# Design review: a minibinder for the Candida albicans CDC14 phosphatase domain

This site on the phosphatase domain of Candida albicans tyrosine-protein phosphatase CDC14 poses a problem of mixed chemistry. Aromatic and aliphatic side chains lie beside charged and polar ones, across helices, loops and a short stretch of strand. A binder has to fit that surface while paying for any water it strips from polar groups. The design reviewed here is a helical minibinder of 74 residues.

Target sequence: DFNVISKDFIAFASPQQSKRGGLNEPFQKVLEYFVENNVQLVVRLNSHLYDAKEFTKRNIKHIDMIFDDGTCPTLEYVQKFIGAAECIINKGGKIAVHCKAGLGRTGCLIGAHLIYTHGFTANECIAYMRMIRPGMVVGPQQHWLYLHHDDFRSWRHT

Starting binder sequence: SIQRRFLREFRRLMRRAGAMREAIRLVRDTLRSGNYSRSLLLKFLQALENSRYFSEREKQRVAKVILKEILKFV

A model of the two together, with the target as the first chain:
Amino acid sequence: DFNVISKDFIAFASPQQSKRGGLNEPFQKVLEYFVENNVQLVVRLNSHLYDAKEFTKRNIKHIDMIFDDGTCPTLEYVQKFIGAAECIINKGGKIAVHCKAGLGRTGCLIGAHLIYTHGFTANECIAYMRMIRPGMVVGPQQHWLYLHHDDFRSWRHT
Amino acid sequence: SIQRRFLREFRRLMRRAGAMREAIRLVRDTLRSGNYSRSLLLKFLQALENSRYFSEREKQRVAKVILKEILKFV
């Protein structure tokens, strides 16, 4: 359960590992795709449902940027995310981002980066993401993107 | 303008059940005309997303045509 959002980003739902530590078929498919498609960083936004070593042992960097389900990130958190993403983009890699479902919190950060990179309005960004991955950007996060899209656009010039 | 006319017609189709094939044709005509921008195509997606008359399957079929072109810009 993943979608390619742009040349730089993949949105996906959190993988899950069994008590025995085995890889289920969805997780295997994610790992195979990411290895084959130059994913160099996974950003985890939710509590741990799998061992990050499954990515790092395949030479995919993994960071945790956890914040509460249904909430919006701080602007400082967005700046940290953009900085991490830009390092990977400059190396020609892709970034994969997930929360639990890969919709709400994931949509906030990928959306902010799309606005930063391409100058979308919040309306354009939300419509674009939702047509690729239905359900992206949930509840108050939609207003949060409207509220801050000028901030993200201004950062393109700093 | 031509772009405003395309958008107005696309929005009209988004308010009619059974208009999926007409919507796809309009998108293709718009693309073939060369008279469009990233902004126009994003507004098509916005209208499509908001339609209450198209099923999710129908929305995905129309979106596929629009997204094929938008991905050249993103």

Every structure here comes from a prediction model, and every effect on binding is computed from that model's assessment of the interface rather than measured. Each step edits the incumbent, the best design so far, and is compared with it.

## Helix 3 and the target's nonpolar surface

Step 1 is Leu48Asp, at a position in the binder's helix 3 that rests against target Met131. The edit is predicted to weaken binding greatly, and the starting design stays. The model cannot place the variant reliably. A likely cause is that aspartate removes a nonpolar contact and sets a charge beside a methionine that cannot compensate for it.

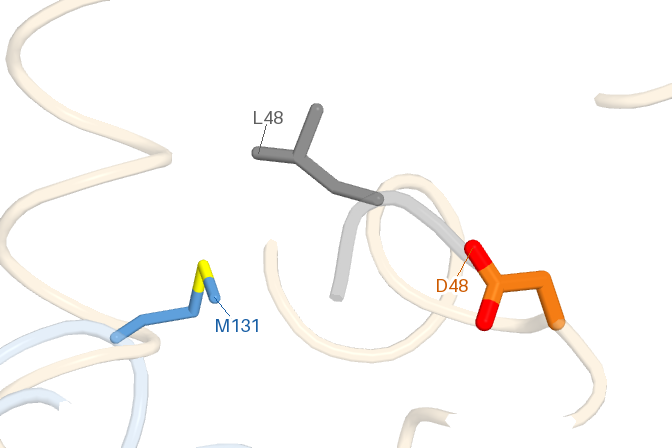
Leu48Asp is overlaid on the incumbent's pose beside target Met131, with the old side chain gray, the new one orange and the target blue. Throughout, dashed lines are the polar contacts of just the one model drawn; the description keeps to bonds found in a majority of the models.

Step 2, Leu42Thr, changes a helix 3 leucine that lies against target Phe120, Glu124 and Tyr128. Predicted affinity decreases sharply, and the edit is dropped. No dependable pose emerges, but threonine is probably too short and polar to cover the two aromatic rings.

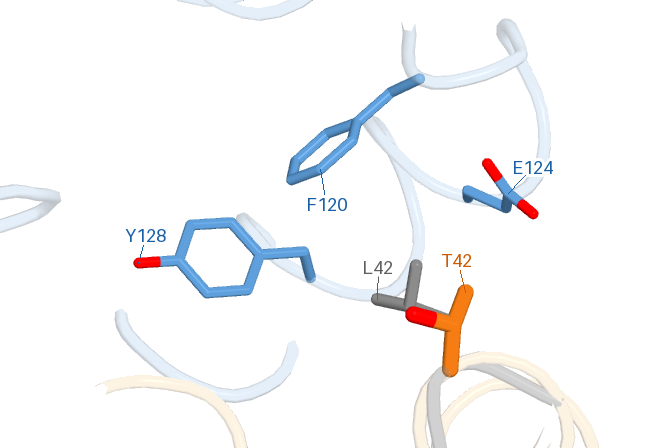
Leu42Thr is laid onto the incumbent's pose near target Phe120, Glu124 and Tyr128.

Step 3 is Leu42Phe/Ala63Glu, which changes the same leucine and a helix 4 alanine touching target Met131. Predicted binding is much reduced, so neither edit is kept. The binder's placement becomes uncertain. Phenylalanine may crowd the target's rings, or glutamate may be poorly hydrated beside Met131, but the two effects cannot be separated.

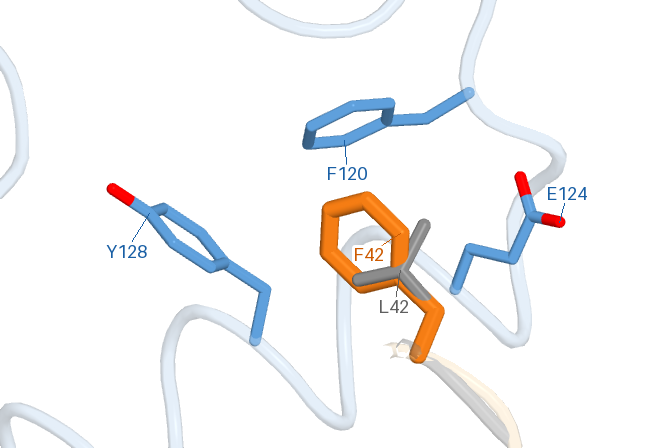
Leu42Phe is superimposed on the incumbent's pose with target Phe120, Glu124 and Tyr128.

## Helix 3 opposite target Asn123 and Ala127

In step 4, Gln46Lys replaces a binder glutamine that only grazes target Asn123 and Ala127. The edit is expected to reduce affinity and is set aside. Without a trustworthy pose the reason is tentative, though a long, charged side chain has little to offer an alanine methyl group.

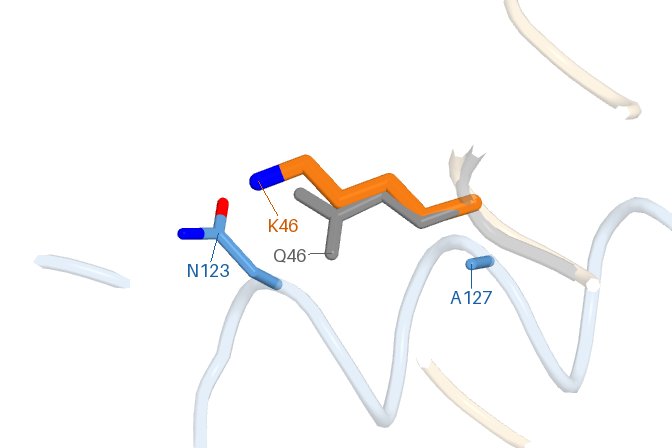
Gln46Lys is overlaid on the incumbent's pose opposite target Asn123 and Ala127.

Step 5, Gln46Tyr, replaces the same loosely engaged glutamine. Predicted binding is improved, and this variant becomes the incumbent. Tyrosine settles against target Asn123 and Ala127, which suggests that its ring supplies packing that the flexible, polar glutamine does not.

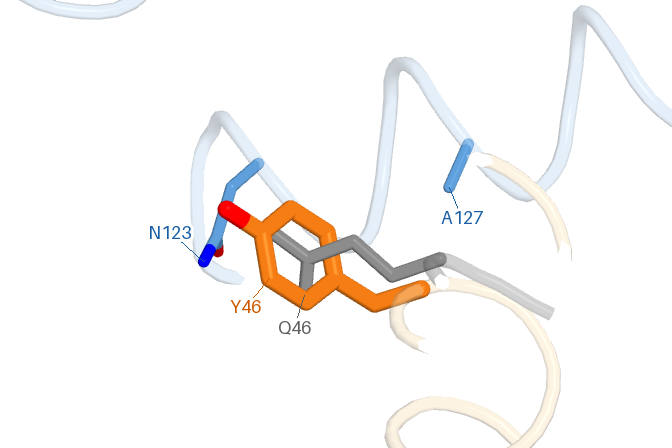
Gln46Tyr is shown with target Asn123 and Ala127.

Step 6, Tyr46Val, exchanges that ring on target Asn123 and Ala127 for a small branched side chain. Predicted affinity increases greatly, and Val46 is carried forward. Valine retains both contacts and also meets target Glu124. Taken together, the variants here suggest a preference for nonpolar packing, with a compact group fitting against the target helix more easily than a large ring.

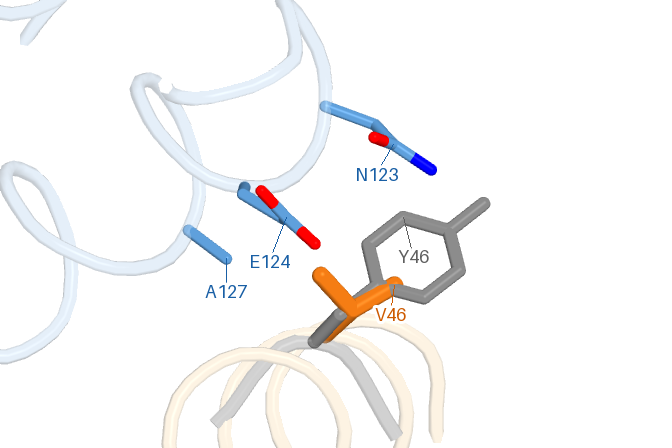
Tyr46Val is shown with target Asn123, Glu124 and Ala127.

## The binder's C-terminus

Step 7 is Val74Ser. In the incumbent, this terminal loop residue contacts target Ser6, His118, Phe120 and Tyr128, and its backbone hydrogen-bonds to that of target Lys7. The edit is predicted to impair binding severely, so valine stays. Serine only brushes Lys7 and His118, apparently lacking the nonpolar bulk to hold the chain end among the aromatic residues.

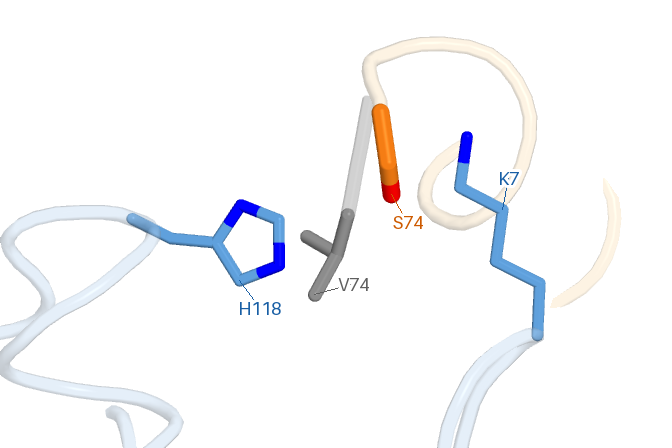
Val74Ser is shown near target Lys7 and His118, with the incumbent laid onto the variant's pose.

Step 8, Phe73Met, alters the neighboring helix 4 residue, which has only marginal contact with target His118. The edit is expected to enhance affinity and joins the incumbent. Methionine touches His118 just as lightly, while elsewhere binder Lys59 comes to rest on target Met131. The local contacts do not explain the gain.

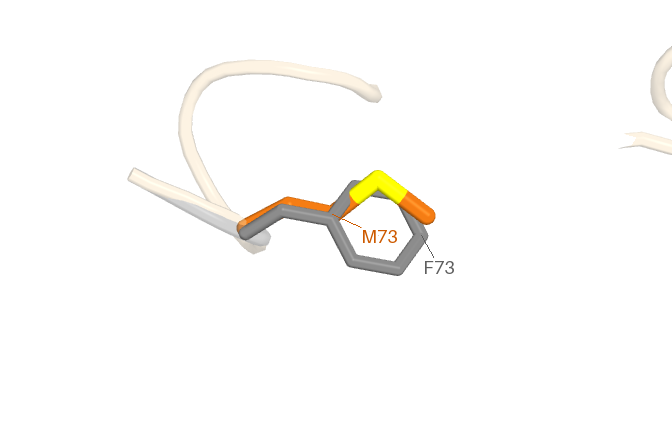
Phe73Met is shown with no target residue close enough to draw.

## Helices 3 and 4 around target Tyr128 and Met131

Step 9 is Leu45Pro, at a helix 3 position that spans target Tyr128 and Met131. Predicted affinity decreases steeply, and leucine is retained. Proline touches Ala127 and Met131 but not Tyr128. Binder Arg38 also loses its packing against target Phe120, as do binder Leu48 and Glu49 against Met131. Proline lacks the backbone amide hydrogen that a helix uses, so distortion of helix 3 could account for these scattered losses.

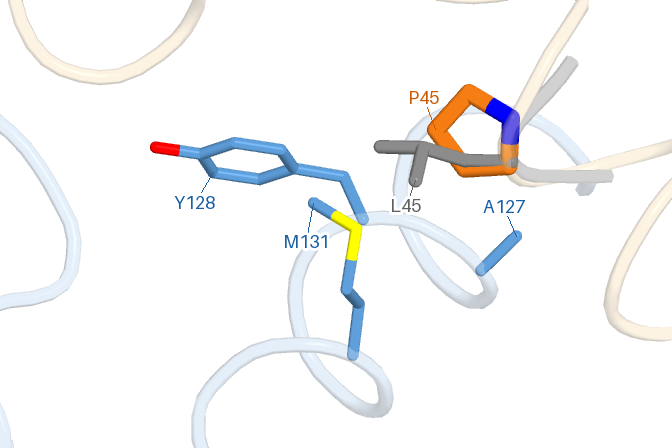
Leu45Pro is shown with target Ala127, Tyr128 and Met131.

Step 10 is Ile70Lys/Val74Lys. Binder Ile70, in helix 4, leans on target Tyr128, while Val74 now contacts target His118, Phe120 and Tyr128. The pair is predicted to weaken binding greatly and is discarded. The model finds no convincing arrangement of the complex. Burying charge near Tyr128 is a plausible cause, though neither lysine can be blamed individually.

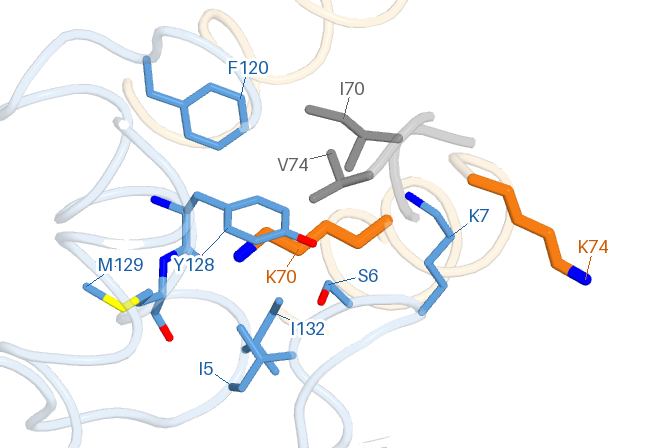
Ile70Lys/Val74Lys is overlaid on the incumbent's pose among target residues including Ser6, Lys7, Phe120, Tyr128 and Ile132.

In step 11, Leu67Met changes a helix 4 residue seated against target Tyr128, Met131 and Ile132. Predicted binding is greatly reduced, and the incumbent stands. Methionine reaches the same partners, and binder Lys59 loses contact with Met131, which hardly explains so large an effect. Leucine's branched shape may fit better, and the more flexible methionine may cost more to immobilize.

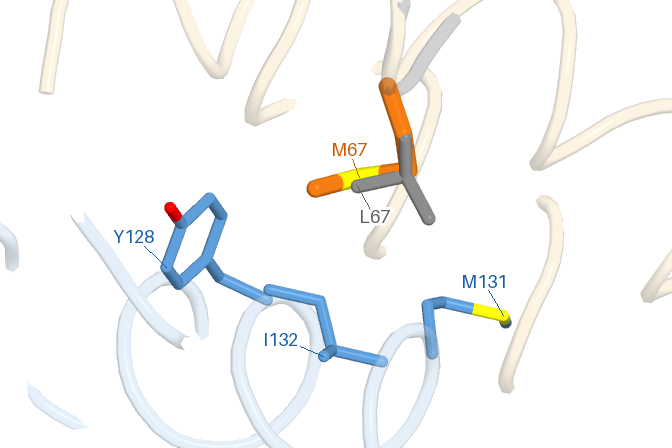
Leu67Met is shown with target Tyr128, Met131 and Ile132.

Step 12, Val74Arg, returns to the binder's terminal valine and its contacts with target His118, Phe120 and Tyr128. The edit is expected to reduce affinity substantially and is not kept. Arginine leaves those partners and forms a salt bridge with target Asp8, while binder Lys72 gains a backbone hydrogen bond to target Lys7. Binder Arg38 loses its hydrogen bond to the His118 backbone, and binder Leu45 parts from target Met131. The new polar interactions apparently cannot repay these losses.

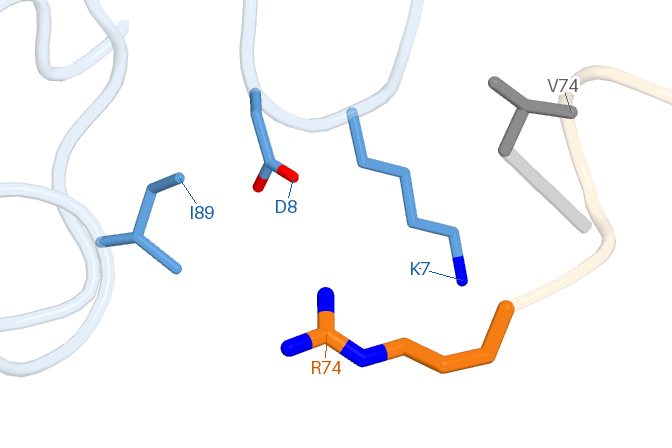
Val74Arg is shown with target Lys7, Asp8 and Ile89, with the incumbent laid onto the variant's pose.

Step 13 is Leu48Ile, again at the helix 3 position resting on target Met131. Predicted binding is essentially unchanged, and the incumbent keeps leucine. Isoleucine maintains the Met131 contact, although binder Lys59 loses its own. Set beside the aspartate result, this suggests that nonpolar character matters more here than exact branching.

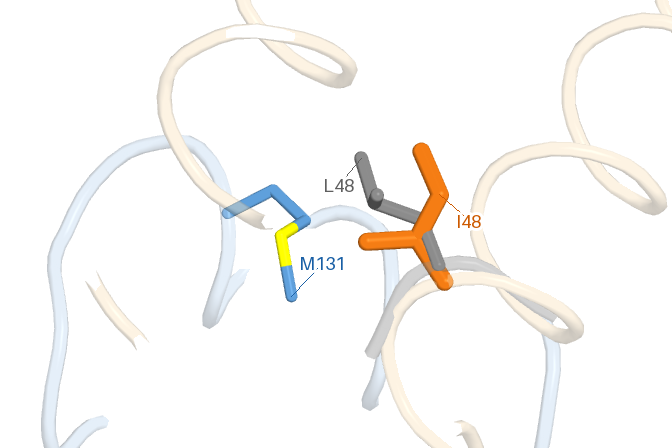
Leu48Ile is shown beside target Met131.

## The target's His118 loop and adjoining helix

Step 14, Leu42Asn, replaces the binder leucine that bridges target Phe120, Glu124 and Tyr128. It is predicted to impair binding severely, so Leu42 remains. The pose shifts, and asparagine hydrogen-bonds to target Thr121, Asn123 and Glu124 while no longer touching either ring. Binder Arg38 abandons target His118 for the Gly119 backbone and a salt bridge with Glu124. As with threonine, a small polar residue seems unable to replace leucine against the aromatics, even when it finds hydrogen-bond partners.

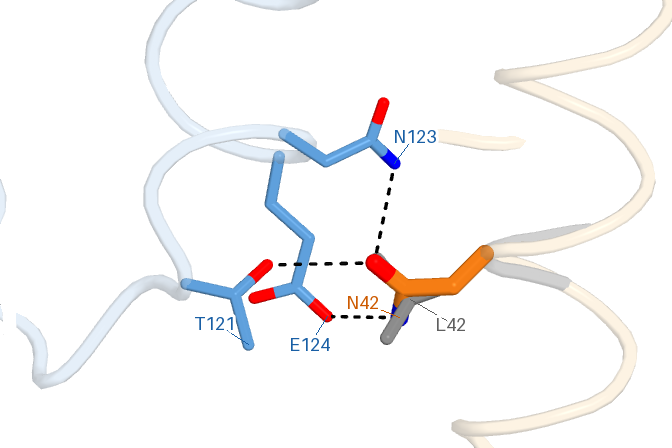
Leu42Asn is shown with target Thr121, Asn123 and Glu124, with the incumbent laid onto the variant's pose.

Step 15, Met73Asn, changes the binder methionine that skims target His118. Predicted affinity stays about level, and methionine is retained. Asparagine is similarly peripheral. Elsewhere, binder Gln60 gains a hydrogen bond to the backbone of target Met131, and binder Arg38 loses one to His118. Position 73 probably tolerates a polar group because it buries so little against the target.

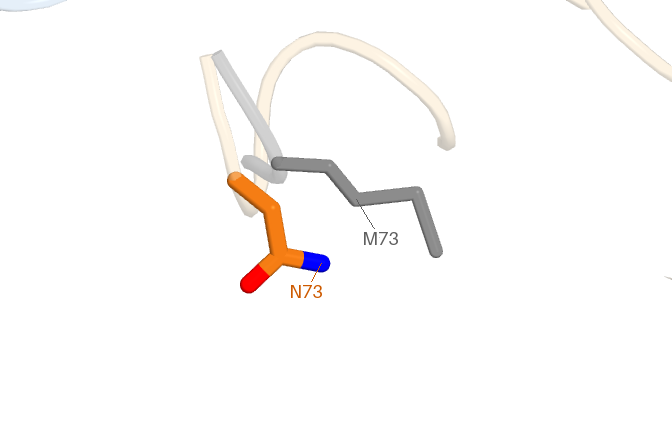
Met73Asn is shown with no target residue near enough to appear.

Step 16 is Asn50Gly/Ile70Val. Binder Asn50, in helix 3, has no persistent target contact, while Ile70 lies against target Tyr128. The pair is predicted to strengthen binding, and both edits are carried forward. Valine still meets Tyr128, and glycine has no regular partner. Binder Glu49 gains packing against target Arg130, while binder Lys59 leaves target Met131. The smaller residues may let the helices settle differently, but neither edit can take the credit alone.

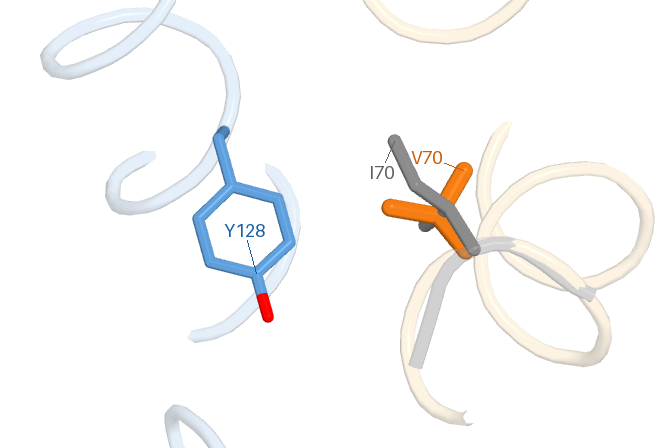
Ile70Val is shown beside target Tyr128.

## The whole interface

The best design overall is the one from step 16, which differs from the start by Gln46Val/Asn50Gly/Ile70Val/Phe73Met. Its predicted binding is greatly improved over the start, and its interface is modelled with confidence.

Final binder sequence: SIQRRFLREFRRLMRRAGAMREAIRLVRDTLRSGNYSRSLLLKFLVALEGSRYFSEREKQRVAKVILKEVLKMV

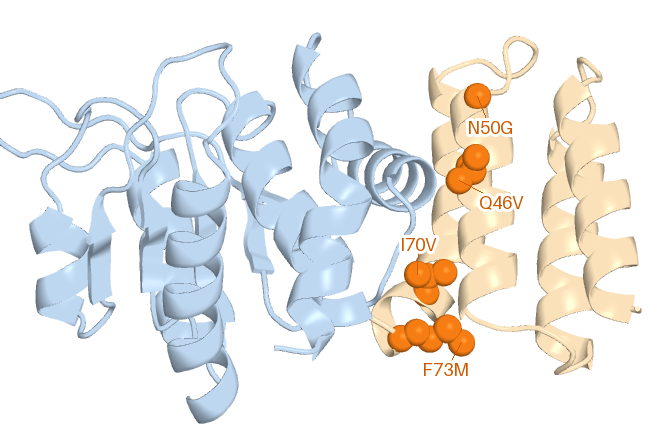
The final complex is shown with the target pale blue, the binder pale orange and the side chains that differ from the start as orange spheres.

The predictions favor an aliphatic binder face covering target Phe120, Tyr128, Met131 and Ile132. Binder Leu42, Leu45, Leu67 and Val74 carry that face, supported by leucine or isoleucine at 48, Ala63, and a branched nonpolar residue at 70. At binder position 46, compact valine is the best of the residues tried, whereas position 73 accepts methionine or asparagine about equally.

Polar contacts border this face. Binder Arg38 hydrogen-bonds to target His118, and binder Lys43 and Glu49 form salt bridges with target Glu124 and Arg130, respectively, although no step edits these binder residues.

The predictions disfavor small polar residues at binder position 42, lysine at 46, aspartate at 48, and serine or arginine at 74. They also argue against proline at 45, within helix 3, and even the conservative change to methionine at 67. Above all, they favor keeping well-fitted nonpolar contacts over trading them for hydrogen bonds or salt bridges.